# An antibody Fv against a Halomonas DUF2170 protein

A glutamate on a strand, just past two loop aspartates, marked this site on a DUF2170 family protein from Halomonas. Nearby lay a hydrophobic patch and a run of polar side chains.

Target: MTSITSIKNDIAEHVMWNLDLQHDCIRITNDDEIDVYLAHHGHQIIIESLLFESDAVIDSASLNDHILRTHQLLPLSSVGIKNIGGVDYYIAFGALSSTSSSQDIIHEIDVLMSNIPKFVSAYSDHIRVGEPA

Starting antibody: VH: EVQLQESGPSLVKPSQTLSLTCSVTGDTNTYGSWSWIRKFPGNKLEYMGYIKLYMSPYYHPSLKSRISITRDTSKNQYYLQLNSVTTEDTATYYCARRSGLYWGQGTSVTVSS VL: DIVLTQSPATLSVTPGDSVSLSCRASQSVSNYLHWYQQKSHESPRLLIKYATRSISGIPSRFSGSGSGTDFTLSINSVETEDFGMYFCQQSYEDPYTFGGGTKLEIK

Computed backbone of the complex, before any changes:
């Protein structure tokens, strides 16, 4: 509960990200406007970021099968679906032990931010709009 | 160093489509979020929309019915189309990195018969 | 849409004066408030990011403060090259919006 505040304070001295403490999470933003949300629940720290809205997906059954076969190929991050504010999103996320060091937390966030464009690229053919890379 | 340059017509007739190109050069590759912003006479700025890497673009709700933002990742170019223009679309148009750190020089567009 | 209200609309100063420009948001934007300068015939130039964060290459006389709904850009000892428009912009939620601007001019 109060550990989310201590996590923010511990990592703030060591990063160039913008950190914004919200009710039960930290919003972490890099210079490319990628948002990562960090939350602490019991035994684990969860970091997550949006990929795309579920409504933009051409065939969710096909995409979900592909994700389940492929998301482990990127290190430290996984893909799921989450409802946020009444909207379903595909998200990328990582999980750490609540006992993780600030260096481990920083590394996990850094890897997640690096993986966002890779996940989007990997699944872009399943998205109804835009032009794939 | 990252450089952005807008190109396109300086004069467009009402009811036509305004088409602009943003060319990006430097160390930045195709990854990134890129925005179109316009400045009206009278110094009012409007954030028209942006395109995230490999995702659907975001559009300002007032423009959604007539705006299109697209990209060509092989050329590192980003495009604005604004359909059915009126004299109220007369403005200087900028492309920019969504972070705000890099801006093009702007291109002045007049909509007039 | 989040409305950003800048005041004053125009600020006439003598070089060497220290000034403060105000930006007020219609709802909280946390620290997602950024300041730009735009001189005649130039593109906007980012001065301050996230309310208070300095930008490399921007003179130290520019500083930002505030959070939530009330934000201030301060210029200590205005120089002649500082004339132009100043805009605040929020990136807290879509659509991103700009303030109406403050014109800084020589008295």
């Amino acid at each position: 509960m109060t550990s989310i505040t201590s996590i923010k304070n511990d990592i703030a001295e060591h990063v160039m990200w913008n950190l914004d403490l919200q009710h039960d999470c930290i919003r972490i933003t890099n210079d490319d406007e990628i948002d990562v949300y960090l939350a602490h629940h019991g035994h684990q720290i969860i970091i997550e970021s949006l990929l795309f809205e579920s409504d933009a997906v051409i065939d969710s059954a096909s995409l979900n099968d592909h994700i389940l076969r492929t998301h482990q190929l990127l290190p430290l991050s996984s893909v799921g679906i989450k409802n946020i504010g009444g909207v379903d999103y595909y998200i990328a996320f990582g999980a750490l032990s609540s006992t993780s060091s600030s260096q481990d937390i920083i590394h996990e966030i850094d890897v997640l931010m690096s993986n966002i464009p890779k996940f989007v690229s990997a699944y872009s053919d399943h998205i109804r709009v835009g032009e794939p890379a | 160093e990252v450089q952005l340059q807008e190109s396109g017509p300086s004069l467009v007739k009402p009811s036509q489509t305004l088409s602009l190109t943003c060319s990006v050069t430097g160390d930045t590759n195709t990854y990134g979020s890129w925005s179109w912003i316009r400045k009206f006479p009278g110094n009012k700025l409007e954030y028209m929309g942006y395109i995230k890497l490999y995702m659907s673009p975001y559009y300002h709700p007032s423009l959604k019915s007539r705006i299109s933002i697209t990209r060509d990742t092989s050329k590192n170019q980003y495009y604005l189309q604004l359909n059915s223009v009126t004299t109220e679309d007369t403005a200087t148009y900028y492309c920019a990195r969504r972070s705000g750190l890099y801006w093009g020089q702007g291109t002045s567009v007049t909509v007039s018969s | 849409d989040i409305v950003l209200t800048q005041s004053p609309a125009t600020l006439s100063v003598t070089p060497g004066d220290s000034v403060s420009l105000s930006c007020r948001a219609s709802q909280s934007v946390s620290n997602y408030l950024h300041w730009y300068q735009q001189k005649s015939h130039e593109s906007p130039r980012l001065l301050i990011k996230y309310a208070t964060r300095s930008i490399s290459g921007i003179p130290s006389r520019f500083s930002g403060s505030g959070s939530g709904t009330d934000f201030t850009l301060s210029i200590n000892s205005v120089e002649t090259e500082d004339f132009g428009m100043y805009f605040c912009q929020q990136s807290y939620e879509d659509p991103y919006t700009f303030g109406g601007g403050t014109k800084l001019e020589i008295k």

All structures and binding changes here were a computer model's predictions, not observations. Antibody residues were numbered sequentially along each chain. Each round was compared with the parent sequence, the best design up to that point.

## Both sides of the site

Round 1 tried heavy-chain p.Tyr54Trp + light-chain p.Asn31Phe + light-chain p.Ser91Asn. Tyr54 had rested on target Val120 and Ser124, Asn31 had hydrogen-bonded to target Asn18, and Ser91 had grazed target Arg27. Affinity was estimated to be far below the parent's. No reliable pose emerged, so contacts could not explain the drop.

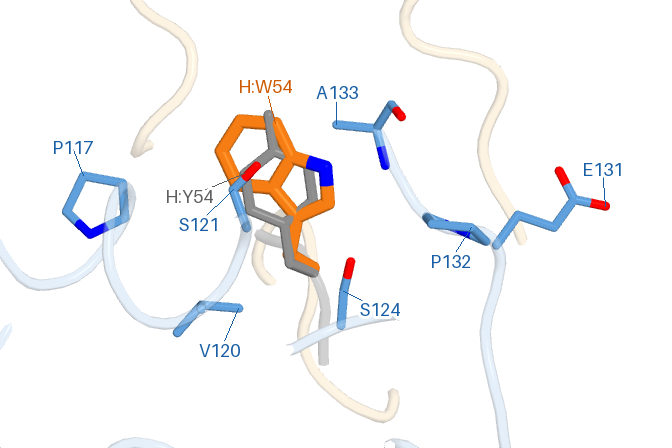
Heavy-chain p.Tyr54Trp laid onto the parent's pose near target Val120 and Ser124, with the old side chain gray, the new one orange and target residues blue. In every panel, a dashed line is a polar contact in that particular model; the discussion ignores those that don't recur across predictions.

Round 2 combined heavy-chain p.Ser56Gly + light-chain p.Ser30Asn + light-chain p.Arg53Phe. Ser56 had no steady partner, Ser30 had hydrogen-bonded to target Asp20, and Arg53 had bonded to target Asp31 and the Met16 backbone. The variant was a much weaker predicted binder. Its placement was again too uncertain to reveal why.

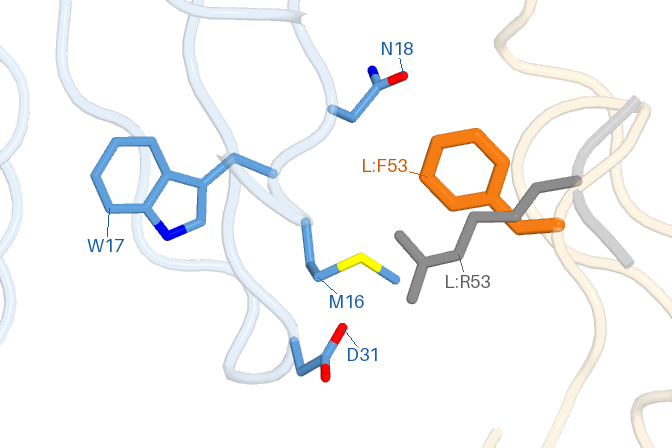
Light-chain p.Arg53Phe with target Met16, Asn18 and Asp31.

Round 3 brought heavy-chain p.Arg98Lys + light-chain p.Arg53Gln + light-chain p.Tyr92Arg. Arg98 had leaned on target Glu33, Arg53 had held target Met16 and Asp31, and Tyr92 had lacked a stable contact. With these edits, affinity was expected to rise, and all three were carried forward.

Lys98 only brushed target Glu33, as Gln53 did target Asn18. However, Arg92 formed a salt bridge with target Asp20, and light-chain Lys49 took over target Asp31. Better charge pairing may have helped, though no edit could be credited alone.

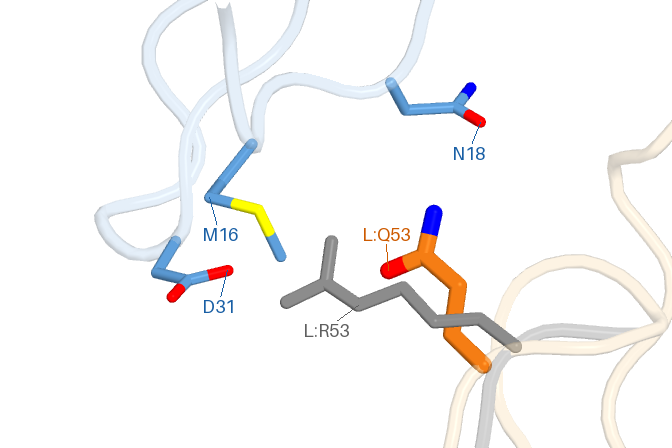
Light-chain p.Arg53Gln with target Met16, Asn18 and Asp31.

## The hydrophobic patch and the polar strands

Round 4 made one edit, heavy-chain p.Tyr54Leu, in CDR-H2. The tyrosine had lain against target Val120, Ser124 and Ile127, sharing a backbone hydrogen bond with target Glu53. Estimated affinity came out below the parent's.

Leucine kept that packing and added target Phe52 and Val129, but the backbone bond vanished, as did one between heavy-chain Ser99 and target Glu33. The ring perhaps seated the loop in a way that extra hydrophobic contact could not replace.

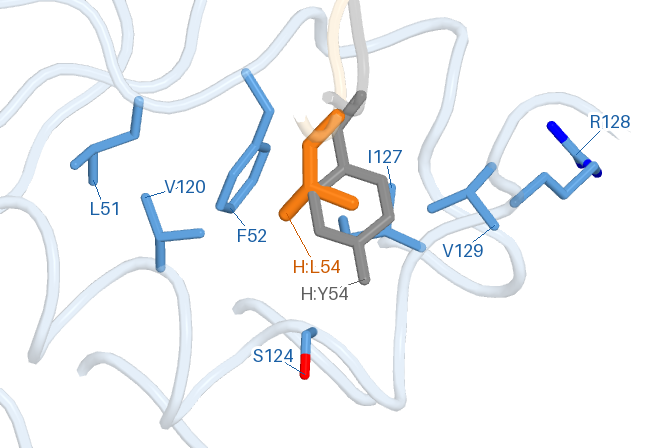
Heavy-chain p.Tyr54Leu with target Phe52, Val120, Ser124, Ile127 and Val129.

Round 5 tested heavy-chain p.Ser56Gln + light-chain p.Ser30Thr + light-chain p.Tyr32Arg. In this parent, Ser56 had hydrogen-bonded to target Glu53 and Ser30 to target Asp20, while Tyr32 had covered target Asp20 and Arg27, bonding to the latter. The model predicted a weaker binder.

Thr30 kept its bond, but Gln56 retained only the backbone one. Arg32 bonded to target Thr29 yet placed its positive charge beside target Arg27, a plausible source of repulsion.

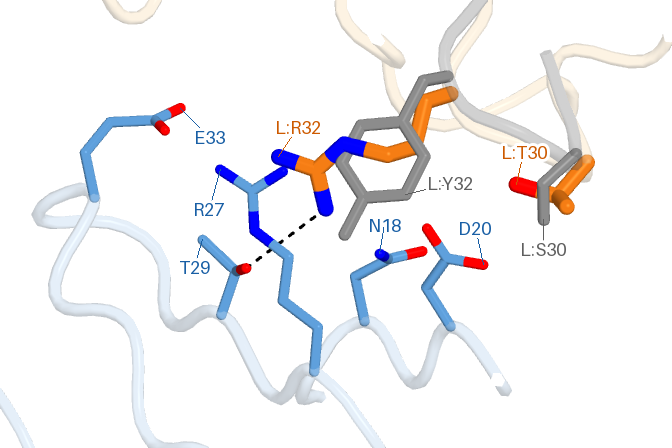
Light-chain p.Tyr32Arg + p.Ser30Thr with target Asp20, Arg27 and Thr29.

Round 6 was heavy-chain p.Met55Phe alone. The methionine had nestled against target Leu50, Phe52 and Tyr89. Should the binder carry this edit, the model said, its affinity would rise, so Phe55 joined the parent sequence.

The ring kept those neighbors and also reached target Leu51 and Glu53. A broad, rigid side chain probably covered this partly aromatic surface better than a flexible one.

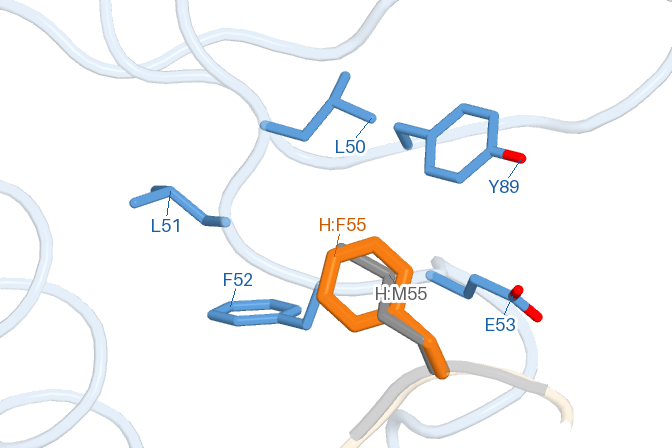
Heavy-chain p.Met55Phe with target Leu50, Leu51, Phe52, Glu53 and Tyr89.

## Around target Glu33

Round 7 joined heavy-chain p.Ser33Ala + heavy-chain p.Tyr54Leu + light-chain p.Ser91Arg. Ser33 had made a backbone hydrogen bond to target Glu33, and Ser91 had no lasting contact. Tyr54 had touched target Phe52, Val120 and Ile127 and bonded to target Glu53. Affinity was estimated to be far lower than the parent's.

Ala33 lost contact, though Arg91 and heavy-chain Lys98 both paired with target Glu33. Leu54 and heavy-chain Phe55 and Ser56 all lost contacts with target Glu53, suggesting that the new salt bridges could not offset a loosened CDR-H2.

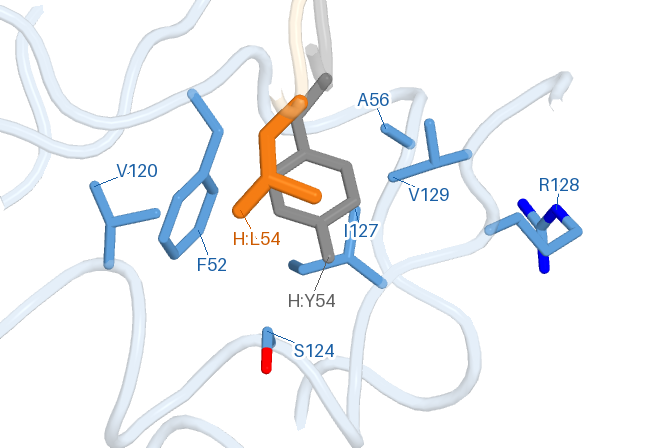
Heavy-chain p.Tyr54Leu with target Phe52, Val120, Ser124 and Ile127.

Round 8 introduced heavy-chain p.Ser99Leu in CDR-H3, where serine had pressed against target Glu33 and made a backbone hydrogen bond to it. This variant was a weaker binder in the prediction.

Leucine scarcely reached the glutamate. Despite new contacts elsewhere, heavy-chain Arg97 lost its salt bridge to target Glu33, and heavy-chain Tyr31 its bond to the target's Leu50 backbone. A bulky nonpolar group seemed ill suited to this charged spot.

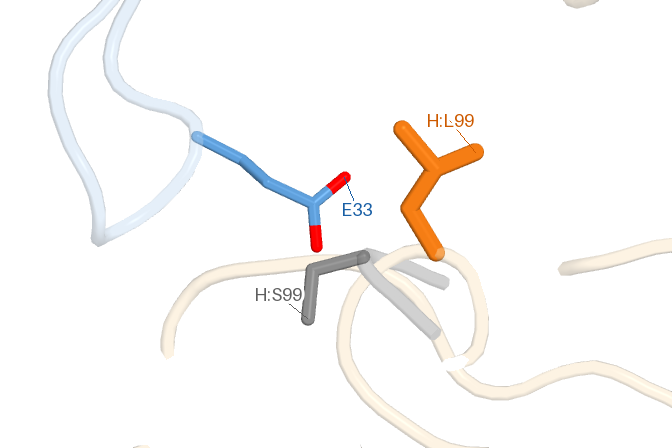
Heavy-chain p.Ser99Leu with target Glu33.

Round 9 used heavy-chain p.Asn29Tyr + heavy-chain p.Tyr54Leu + light-chain p.Ser91Arg. Asn29 had skimmed target Asp32, Tyr54 had held the hydrophobic patch and target Glu53, and Ser91 had no regular partner. With this set, predicted affinity fell sharply.

Tyr29 made only glancing contacts, and Leu54 again lacked the backbone bond. Arg91 paired with target Glu33 while heavy-chain Arg97 let go, so the added charge may merely have displaced an existing partner.

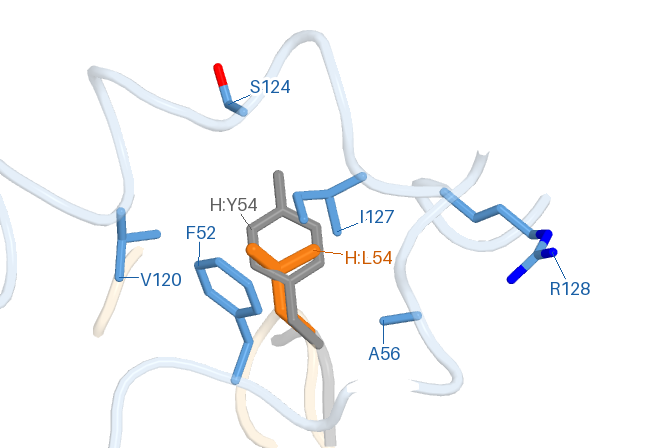
Heavy-chain p.Tyr54Leu with target Phe52, Val120 and Ile127.

Round 10 grouped heavy-chain p.Asn29Tyr + p.Ser33Ala + p.Ser99Leu. Asn29 had lightly touched target Asp32, and both serines had made backbone bonds to target Glu33. Estimated affinity was lower than the parent's.

Tyr29 settled against target Asp32, and Leu99 kept its backbone bond this time, though not the packing. Ala33 lost its bond and heavy-chain Arg97 its salt bridge, again suggesting a poorer fit around target Glu33.

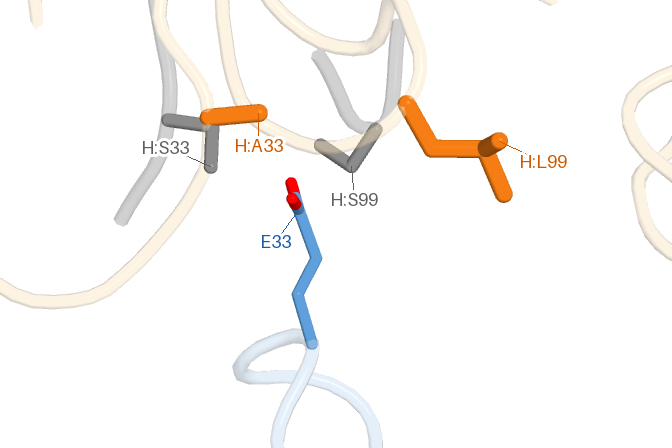
Heavy-chain p.Ser99Leu + p.Ser33Ala with target Glu33.

## The aromatic contacts and the acidic loop

Round 11 tried heavy-chain p.Phe55Met + light-chain p.Tyr32Phe + light-chain p.Gln53Arg. Phe55 had spanned target Leu50 through Glu53 plus Tyr89, Tyr32 had covered target Asp20 and Arg27, and Gln53 had grazed target Asn18. The result was a weaker predicted binder.

Phe32 preserved the packing, and Arg53 regained its original bonds. Met55 gave up target Leu51 and Glu53, which, given round 6, was the likeliest cost.

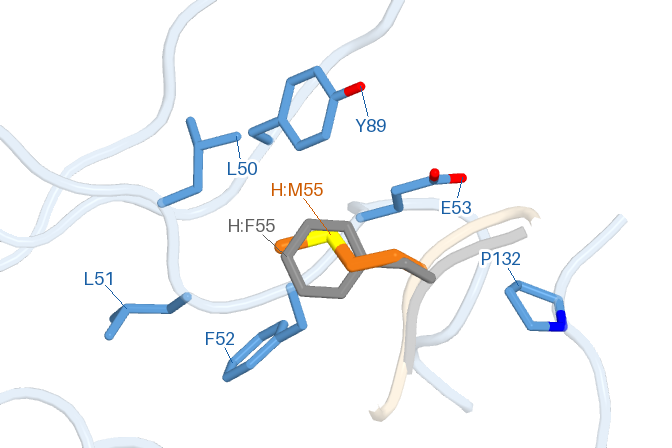
Heavy-chain p.Phe55Met with target Leu50, Leu51, Phe52, Glu53 and Tyr89.

Round 12 combined heavy-chain p.Tyr54Met + heavy-chain p.Phe55Leu + light-chain p.Tyr50Leu. The heavy-chain rings had covered the patch from target Leu50 to Ile127, and Tyr50 had rested on target Asn18. With these edits, affinity was expected to drop steeply.

Leu50 of the light chain still met target Asn18, but Met54 kept only target Val120, and Leu55 lost target Leu51 and Glu53. Salt bridges gained by heavy-chain Lys52 and Lys98 apparently could not make up for the reduced packing.

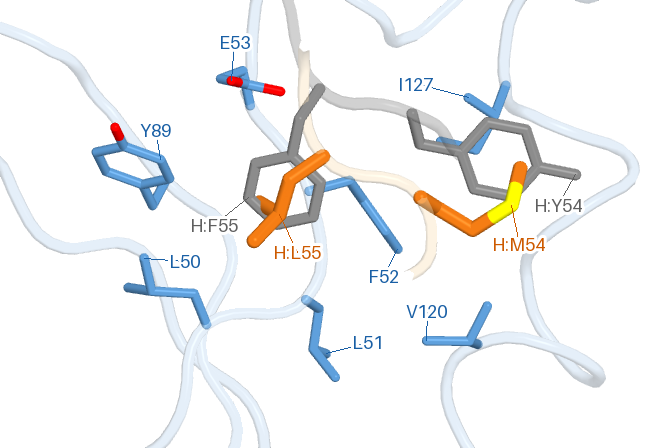
Heavy-chain p.Phe55Leu + p.Tyr54Met with target Leu50, Phe52, Tyr89 and Val120.

Round 13 brought heavy-chain p.Gly32His + heavy-chain p.Ser99Asn + light-chain p.Gln53His. Gly32 had brushed target Glu33, Ser99 had packed against it and bonded to it, and Gln53 had skimmed target Asn18. Affinity was estimated to be close to that of the parent, which stayed in place.

His32 remained peripheral, and His53 leaned on target Asn18. Asn99 lost the backbone bond but still nestled against target Glu33, hinting that a polar side chain was tolerated there.

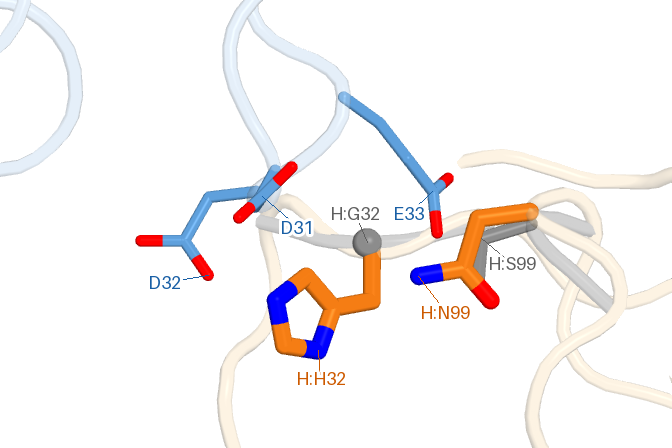
Heavy-chain p.Ser99Asn + p.Gly32His with target Asp31, Asp32 and Glu33.

Round 14 tested heavy-chain p.Tyr54Asp + heavy-chain p.Arg97Tyr + light-chain p.Tyr50Glu. Tyr54 had sat on the hydrophobic patch, Arg97 had paired with target Glu33, and Tyr50 had touched target Asn18. The variant was predicted to be a far weaker binder.

Glu50 still met target Asn18, but Asp54 made only faint contacts, Tyr97 had no steady partner, and heavy-chain Phe55 slipped off target Leu51 and Phe52. Adding acids and removing an arginine probably suited this acidic site poorly.

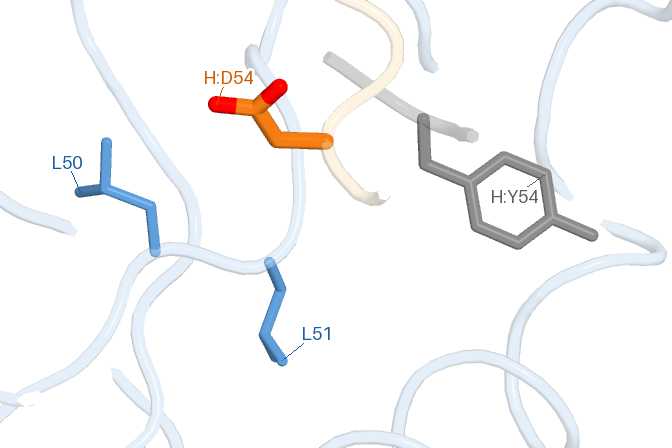
Heavy-chain p.Tyr54Asp near target Leu50 and Leu51, with the parent laid onto the new pose.

## What the target wanted

The best design came from round 6 and carried heavy-chain p.Met55Phe + p.Arg98Lys and light-chain p.Arg53Gln + p.Tyr92Arg. It was predicted to bind more strongly than the start, with a moderately confident interface.

Final antibody: VH: EVQLQESGPSLVKPSQTLSLTCSVTGDTNTYGSWSWIRKFPGNKLEYMGYIKLYFSPYYHPSLKSRISITRDTSKNQYYLQLNSVTTEDTATYYCARKSGLYWGQGTSVTVSS VL: DIVLTQSPATLSVTPGDSVSLSCRASQSVSNYLHWYQQKSHESPRLLIKYATQSISGIPSRFSGSGSGTDFTLSINSVETEDFGMYFCQQSREDPYTFGGGTKLEIK

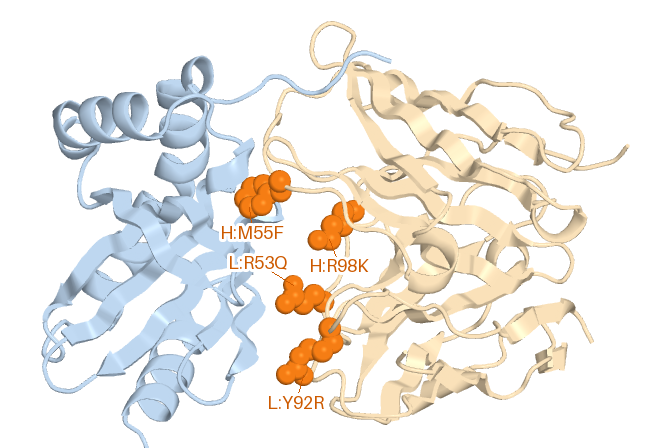
The final complex, with the target pale blue, the antibody pale orange and side chains that differ from the start as orange spheres.

The predictions favored heavy-chain aromatics on the hydrophobic patch: Phe55 across target Leu50 through Glu53 and Tyr89, Tyr54 on target Phe52, Val120 and Ile127, and the unedited Tyr31 on target Ile34, Ile116 and Val120. Heavy-chain Ser56 added hydrogen bonds to target Glu53. Around target Glu33, they favored heavy-chain Arg97 flanked by small polar residues, Ser33 and Ser99.

On the light chain, Ser30 and Asn31 supplied hydrogen bonds to target Asp20 and Asn18, Tyr32 and Tyr50 supplied packing, and Lys49 paired with target Asp31. The Arg92 salt bridge was not among the final model's contacts, so its role stayed uncertain.

The predictions argued against replacing either CDR-H2 ring and against leucine at heavy-chain position 99. On the weaker evidence of combined edits, they also disfavored arginine beside target Arg27, added acids, and extra salt bridges gained at the expense of aromatic packing.